# Fitting a minibinder to orotate phosphoribosyltransferase

The surface this binder covered on orotate phosphoribosyltransferase was mostly helical: a stretch of hydrophobic side chains bordered by charged ones, with a short piece of strand and loop alongside.

Target sequence: MMDAEILERINRGIILRTGAYLTNDHFVLSSGRHAQEYVEKALATTEPAFTEGLGDVIAKHFAEEPIDLVLTTGYGASLLGHCVARAHPLRPRFIYAGKQRDESGVSYVALPRGFRQYFVGNPKVLIVEDIVTTGETVKELIKLVNSLGGTVVGIGTLWRRIRKVNFTFPFFTLVDREFPTYAPKNCPMCRRGIPINQEFLPEPGPQKSHRMKTGTN

Starting binder, 92 residues: GKEYIKEELMAQLRDIEAKTKELKKDPEPPLREVLELTQQFEATEKRVMAHFKKTSPEESYKLMKLYAKVATLFFKFVLQVIYNAMMRAAAQ

Here is the predicted structure of the unmutated complex.
Amino acid sequence: MMDAEILERINRGIILRTGAYLTNDHFVLSSGRHAQEYVEKALATTEPAFTEGLGDVIAKHFAEEPIDLVLTTGYGASLLGHCVARAHPLRPRFIYAGKQRDESGVSYVALPRGFRQYFVGNPKVLIVEDIVTTGETVKELIKLVNSLGGTVVGIGTLWRRIRKVNFTFPFFTLVDREFPTYAPKNCPMCRRGIPINQEFLPEPGPQKSHRMKTGTN
Amino acid sequence: GKEYIKEELMAQLRDIEAKTKELKKDPEPPLREVLELTQQFEATEKRVMAHFKKTSPEESYKLMKLYAKVATLFFKFVLQVIYNAMMRAAAQ
């Protein structure tokens, strides 16, 4: 067995153990497409020991970067990002942005009050994400950092789910894995009569009001 | 019964702990040995979780503490092994 195959088996066993990566089932994604696999990002950071270990790895990867701030958005990314900041040799500040929607329902990110002060002096910023799908969230964080006069020096993540998603900055991901999806008319699980997993159904779409879900992740 | 199974599981966890500490001494541990350790941990963890379903927290507290300690050591070790191996492959 080649070392690369052995490494893949170790990595897969560890990732499957988190419970965040679900396989051998029938899922309906928010897009309406079907899949045999699913990633529930909220489950990836439920064990402190594992999350600390992930933070250690990301911090090690960026250990020689002069980082002033670690920036995240979302609960899981923030748990991971705190672990990264805590483990990095320079002990950068950890901060987070909130996901928001404007009056037209367009998603954006914004800082909590008081966090803008940390952007004085052109800080070097590491963005941390738990799972990158479309890259839209990361793009919004980059835009926020630039607008505040900071400099993004890298992006660290646990999982890149869409391999074509790239950035012009140094990018690290522990897992770089994409899985097949199917239109309902062409779904092999439907043809086999495999019941749809009811626990991870997509949430209903936004109300017909001014609020809309952005589908980031 | 239950007491014999608990002691067997604690022995398995201590064996995993010892193997992890030994492998940590090598900056490039043999990946086959790390895989075998990962498989041992997975099998032991399943049995530990099944045991917890059959016992009260008071009956299993020592096992729970040992599991938490060993799991922490093991996960941090294996994640570092994965990272180091990925970086070696990328450098080639």

The binder's second helix lay along target Ile6 and Ile10 and reached Arg17. Its third helix crossed target Ile14, Phe50 and Val57. All structures and binding outcomes here were estimated by computation, and none was measured. Each variant was built on the running best, initially the starting binder.

## 1. Tyr83 to Asp and Asn84 to Asp

For predicted binding, this pair was very harmful. Tyr83 had rested against target Val57, Lys60, His61 and Phe172 and hydrogen-bonded to His61, while Asn84 had bonded to target Lys60. The variant had no reliable placement, perhaps through losing the ring, though either substitution could have contributed.

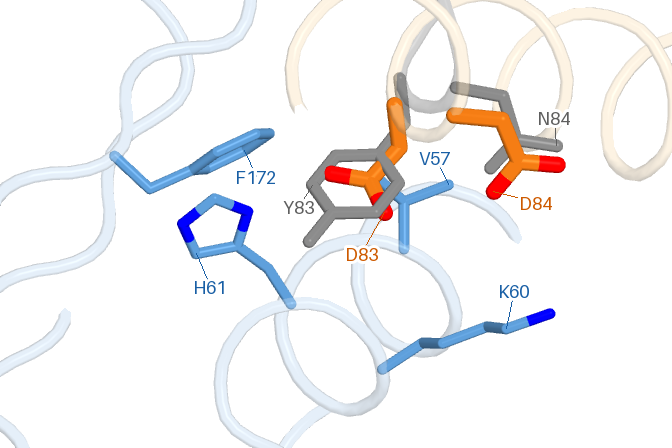
Tyr83 to Asp and Asn84 to Asp near target Val57, Lys60, His61 and Phe172, with old side chains gray, new ones orange and target residues blue. Throughout, dashed lines are the polar contacts of just the one model drawn; the text follows the consensus of the predictions, so the two can differ.

## 2. Leu79 to Val and Ile82 to Leu

Checked in silico, these substitutions looked like a downgrade. Position 79 traded target Phe50 for Val57, and position 82 lost target Leu7. Both stayed hydrophobic and new contacts formed elsewhere, so side-chain shape probably mattered.

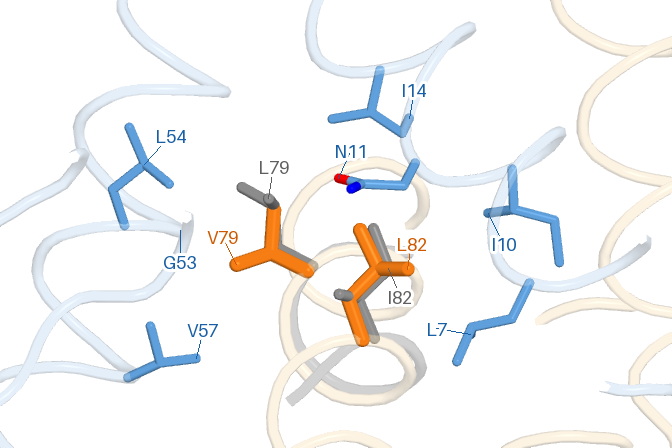
Leu79 to Val and Ile82 to Leu near target Leu7, Ile10, Gly53 and Val57.

## 3. Glu45 to Asp

With Asp45, binding was expected to increase, and this variant became the running best. The shorter acid kept the salt bridge to target Arg17, while binder Phe75 replaced Thr72 against target Ala49. These contacts did not clearly explain the gain.

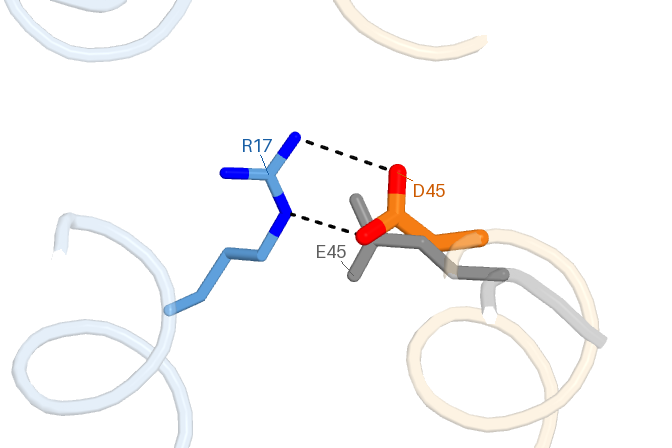
Glu45 to Asp beside target Arg17.

## 4. Leu79 to Pro and Ile82 to Leu

Against the running best, this pair was computed to be far worse. Leu79 had touched target Phe50, Gly53, Leu54 and Leu174, and Ile82 target Leu7, Ile10 and Asn11. No convincing complex emerged, plausibly because proline, which lacks a backbone hydrogen-bond donor, disturbed the third helix.

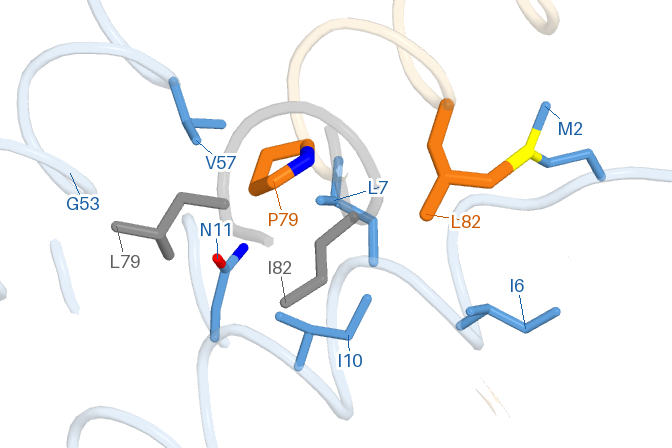
Leu79 to Pro and Ile82 to Leu near target Leu7, Ile10, Asn11 and Gly53.

## 5. Tyr83 to Gln

As a result of this substitution, much predicted affinity was lost. Glutamine touched target Val57 and hydrogen-bonded to its backbone, but gave up target Lys60, His61 and Phe172. The new bond apparently could not replace a broad aromatic surface and its link to His61.

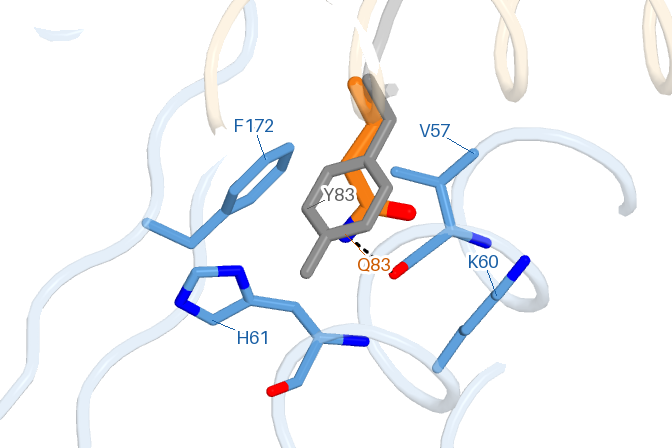
Tyr83 to Gln among target Val57, Lys60, His61 and Phe172.

## 6. Leu31 to Val and Tyr83 to Trp

This variant was predicted to bind far more weakly than the running best. Leu31 had covered target Asp3, Ile6 and Ile10, and valine has less reach, while tryptophan is bulkier than the tyrosine beside target His61. With the binding arrangement uncertain, neither change could be singled out.

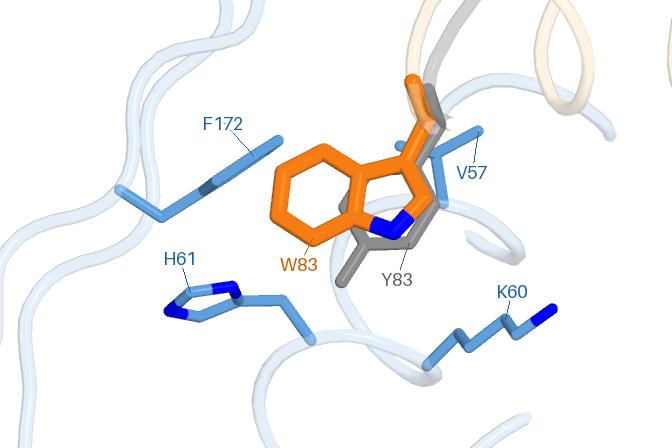
Tyr83 to Trp beside target Val57, Lys60, His61 and Phe172.

## 7. Lys76 to His and Tyr83 to Ile

For modelled binding, these substitutions were severely damaging. They removed both the lysine that formed salt bridges with target Glu52 and Asp56 and the ring beside target His61. Either loss might explain why the binder could no longer be placed with confidence.

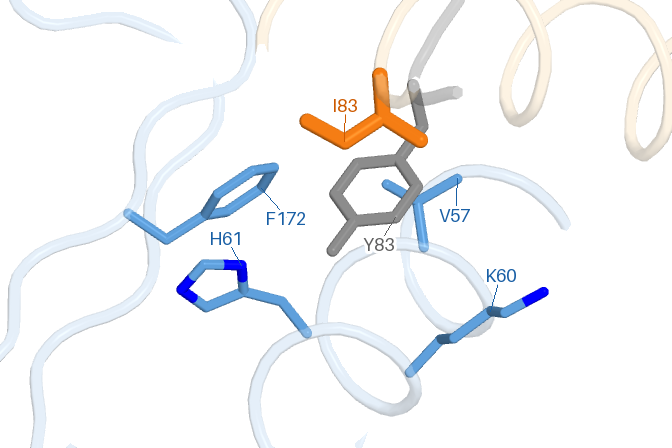
Tyr83 to Ile near target Val57, Lys60, His61 and Phe172.

## 8. Ile82 to His

In silico, His82 looked like a step down. It hydrogen-bonded to target Asn11 and the backbone of Leu174, but abandoned isoleucine's contacts with target Leu7 and Ile10. Binder Phe75 also lost target Ile14. Hydrophobic packing seemed worth more here than added polar bonds.

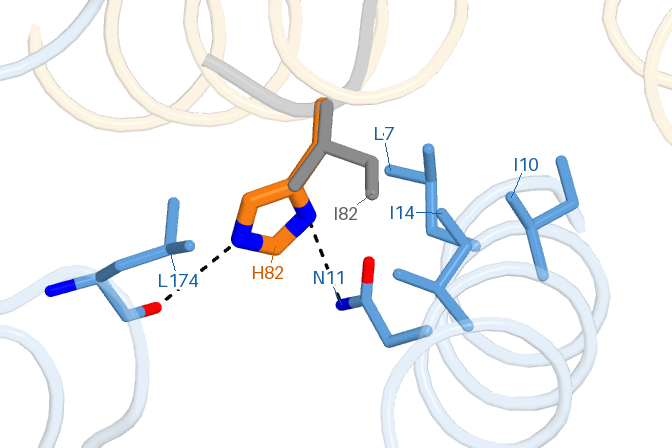
Ile82 to His among target Leu7, Ile10, Asn11 and Leu174.

## 9. Leu31 to Lys and Ile82 to Lys

With both lysines in place, binding was expected to fall far below the running best. The original side chains had covered target Ile6, Leu7 and Ile10, and the variant yielded no trustworthy complex. Burying charge against that oily patch would probably be costly.

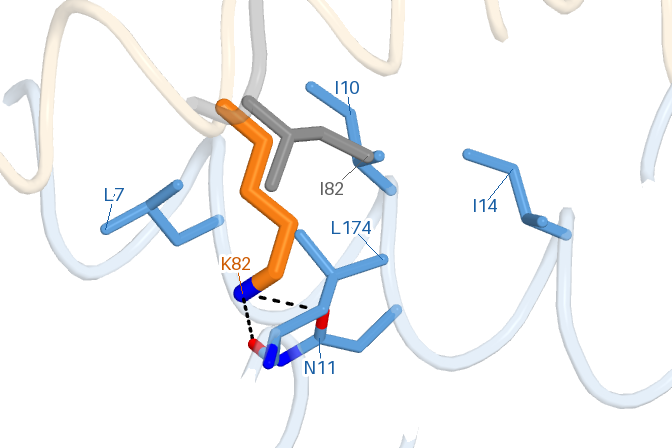
Ile82 to Lys near target Leu7, Ile10, Asn11 and Ile14.

## 10. Arg32 to Leu and Gln80 to Met

Compared with the running best, this pair was computed to be better, and both were carried forward with Asp45. Gln80 had touched target Lys60, whereas methionine's flexible, nonpolar chain also reached Asp56 and Val57. Leu32 only grazed target Ile6, where arginine had packed. The wider contact at 80 was a possible explanation, but neither substitution was tested alone.

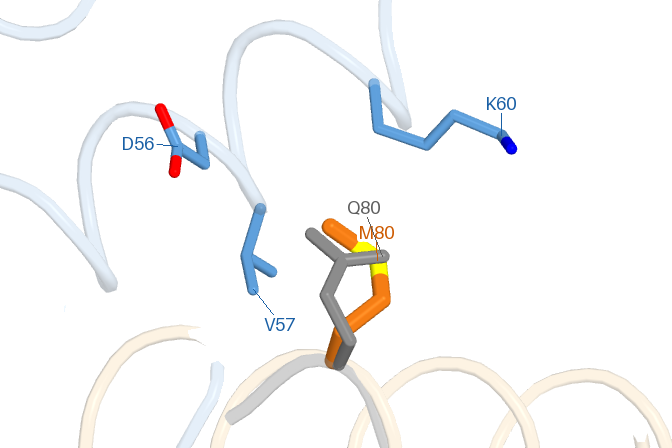
Gln80 to Met beside target Asp56, Val57 and Lys60.

## 11. Met86 to His

This substitution cost predicted affinity. Methionine had leaned on target Leu174, while histidine merely brushed target Leu7. The stiffer, more polar side chain seemed less able to reach that hydrophobic loop residue.

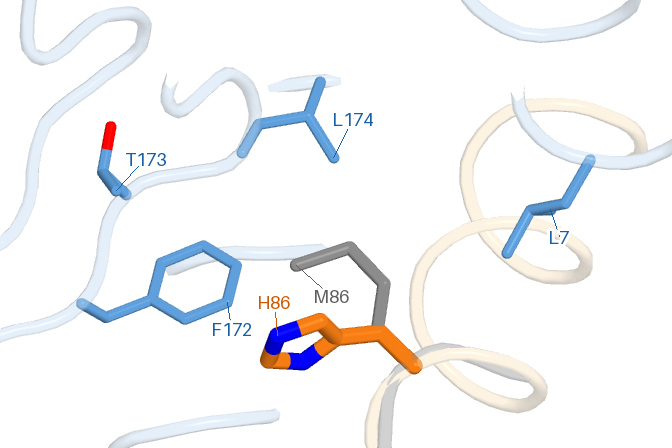
Met86 to His near target Leu7, Phe172, Thr173 and Leu174.

## 12. Phe75 to Ala

Set against the running best, the Ala75 variant was predicted to bind more weakly. Phenylalanine had spanned target Ile14, Arg17, Ala49 and Phe50, and alanine kept only Ala49. Binder Asp45 and Phe74 lost packing too, suggesting that the ring supported its surroundings.

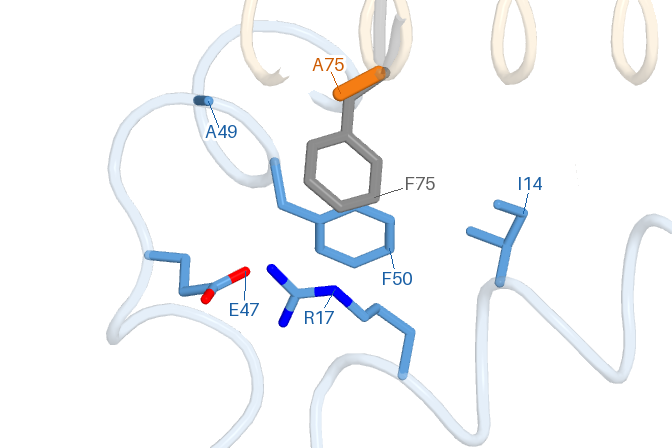
Phe75 to Ala among target Ile14, Arg17, Ala49 and Phe50.

## 13. Glu42 to Leu

For predicted binding, Leu42 was beneficial, and it joined the running best. Glutamate had scarcely reached target Gly13, but leucine settled against both Gly13 and Arg17. It probably covered the space that glycine leaves open, along with arginine's nonpolar stem.

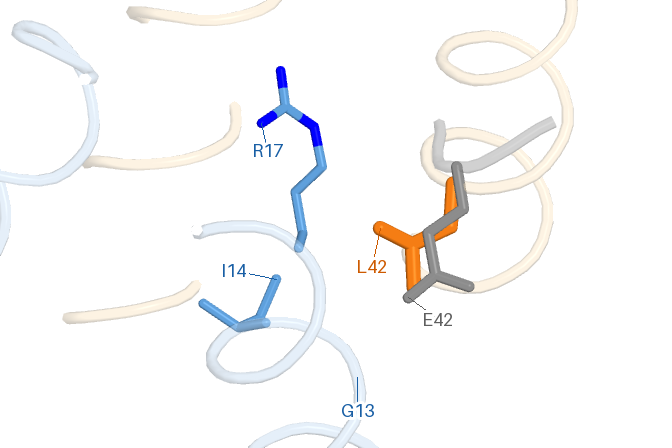
Glu42 to Leu beside target Gly13, Ile14 and Arg17.

## 14. Phe75 to Trp and Tyr83 to Trp

Checked computationally, the double tryptophan looked like a downgrade. Both rings kept their predecessors' partners, including the hydrogen bond from position 83 to target His61. Binder Phe74 lost target Ile14 while Leu79 gained target Leu54, leaving no clear explanation in the contacts.

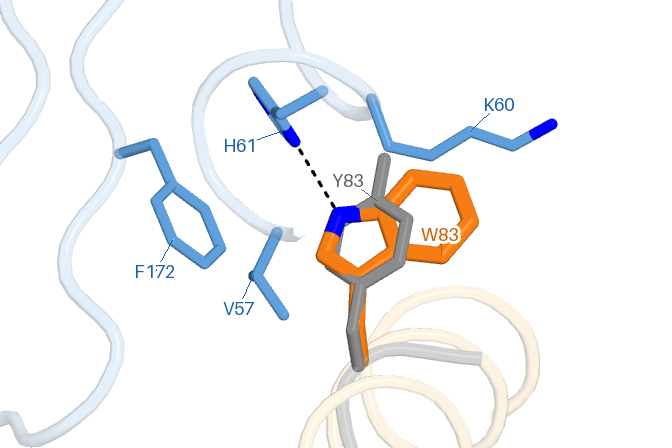
Tyr83 to Trp among target Val57, Lys60, His61 and Phe172.

## 15. Lys76 to Leu

Once Lys76 became leucine, binding was expected to decrease sharply. Leucine could not form lysine's salt bridges to target Glu52 and Asp56, and the binder's placement became uncertain. As a lone substitution, it pointed to a need for positive charge here.

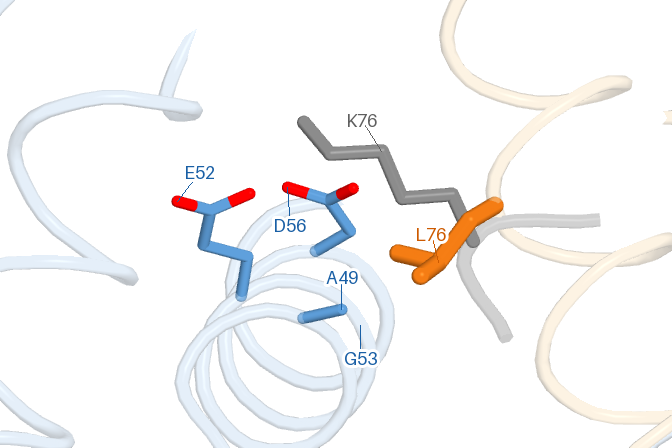
Lys76 to Leu near target Ala49, Glu52, Gly53 and Asp56.

## 16. Leu79 to Tyr

Relative to the running best, Tyr79 was modelled as worse. It kept target Phe50 and Gly53 and added Ile14, Leu54 and Leu174. However, binder Phe75 lost target Arg17 and binder Met87 lost target His61, so the larger ring may have unsettled the wider fit.

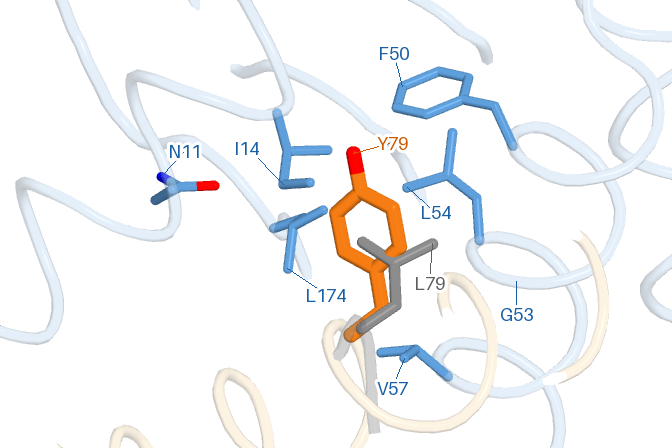
Leu79 to Tyr among target Ile14, Phe50, Gly53, Leu54 and Leu174.

## 17. Ala68 to Asp

With Asp68, predicted affinity was neither appreciably gained nor lost, and the substitution was not kept. Neither side chain made steady contact with the target, which probably explained the tolerance.

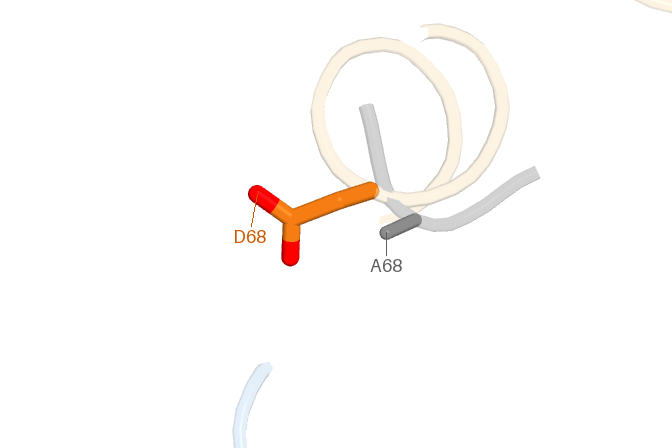
Ala68 to Asp, with no target residue close enough to draw.

## What this target wants from a binder

The overall best was variant 13, carrying Arg32 to Leu, Glu42 to Leu, Glu45 to Asp and Gln80 to Met. It was predicted to bind far better than the start, with a confidently modelled interface.

Final sequence: GKEYIKEELMAQLRDIEAKTKELKKDPEPPLLEVLELTQQFLATDKRVMAHFKKTSPEESYKLMKLYAKVATLFFKFVLMVIYNAMMRAAAQ

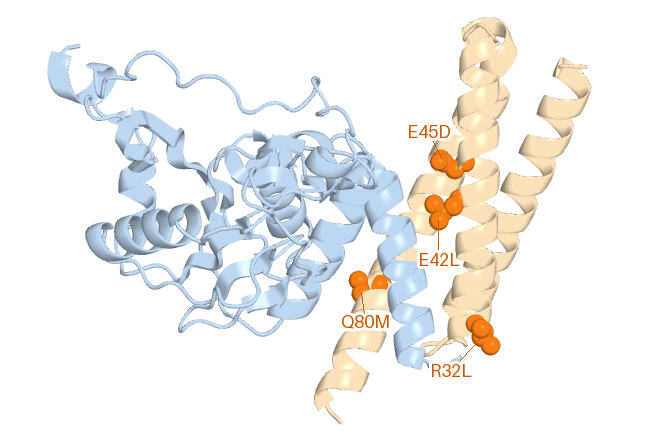
The final complex, with the target pale blue, the binder pale orange and side chains that differ from the start as orange spheres.

The predictions favored a closely fitted hydrophobic face on the binder's third helix: Phe75 against target Ile14 and Phe50, Leu79 over target Gly53, Ile82 against target Leu7 and Ile10, and Met86 on target Leu174. Position 83 did best as tyrosine, combining aromatic packing with a hydrogen bond to target His61.

Around that face, they favored positive Lys76 opposite target Glu52 and Asp56, and short, acidic Asp45 with nonpolar Leu42 beside target Arg17. Leu32 and Met80 helped as a pair.

They disfavored removing the charge at 76, losing the rings at 75 or 83, and placing polar side chains at 82 or 86. Paired substitutions that put proline in the third helix or lysines against the hydrophobic patch fared especially poorly. Larger rings did not help either, even when they touched more of the target.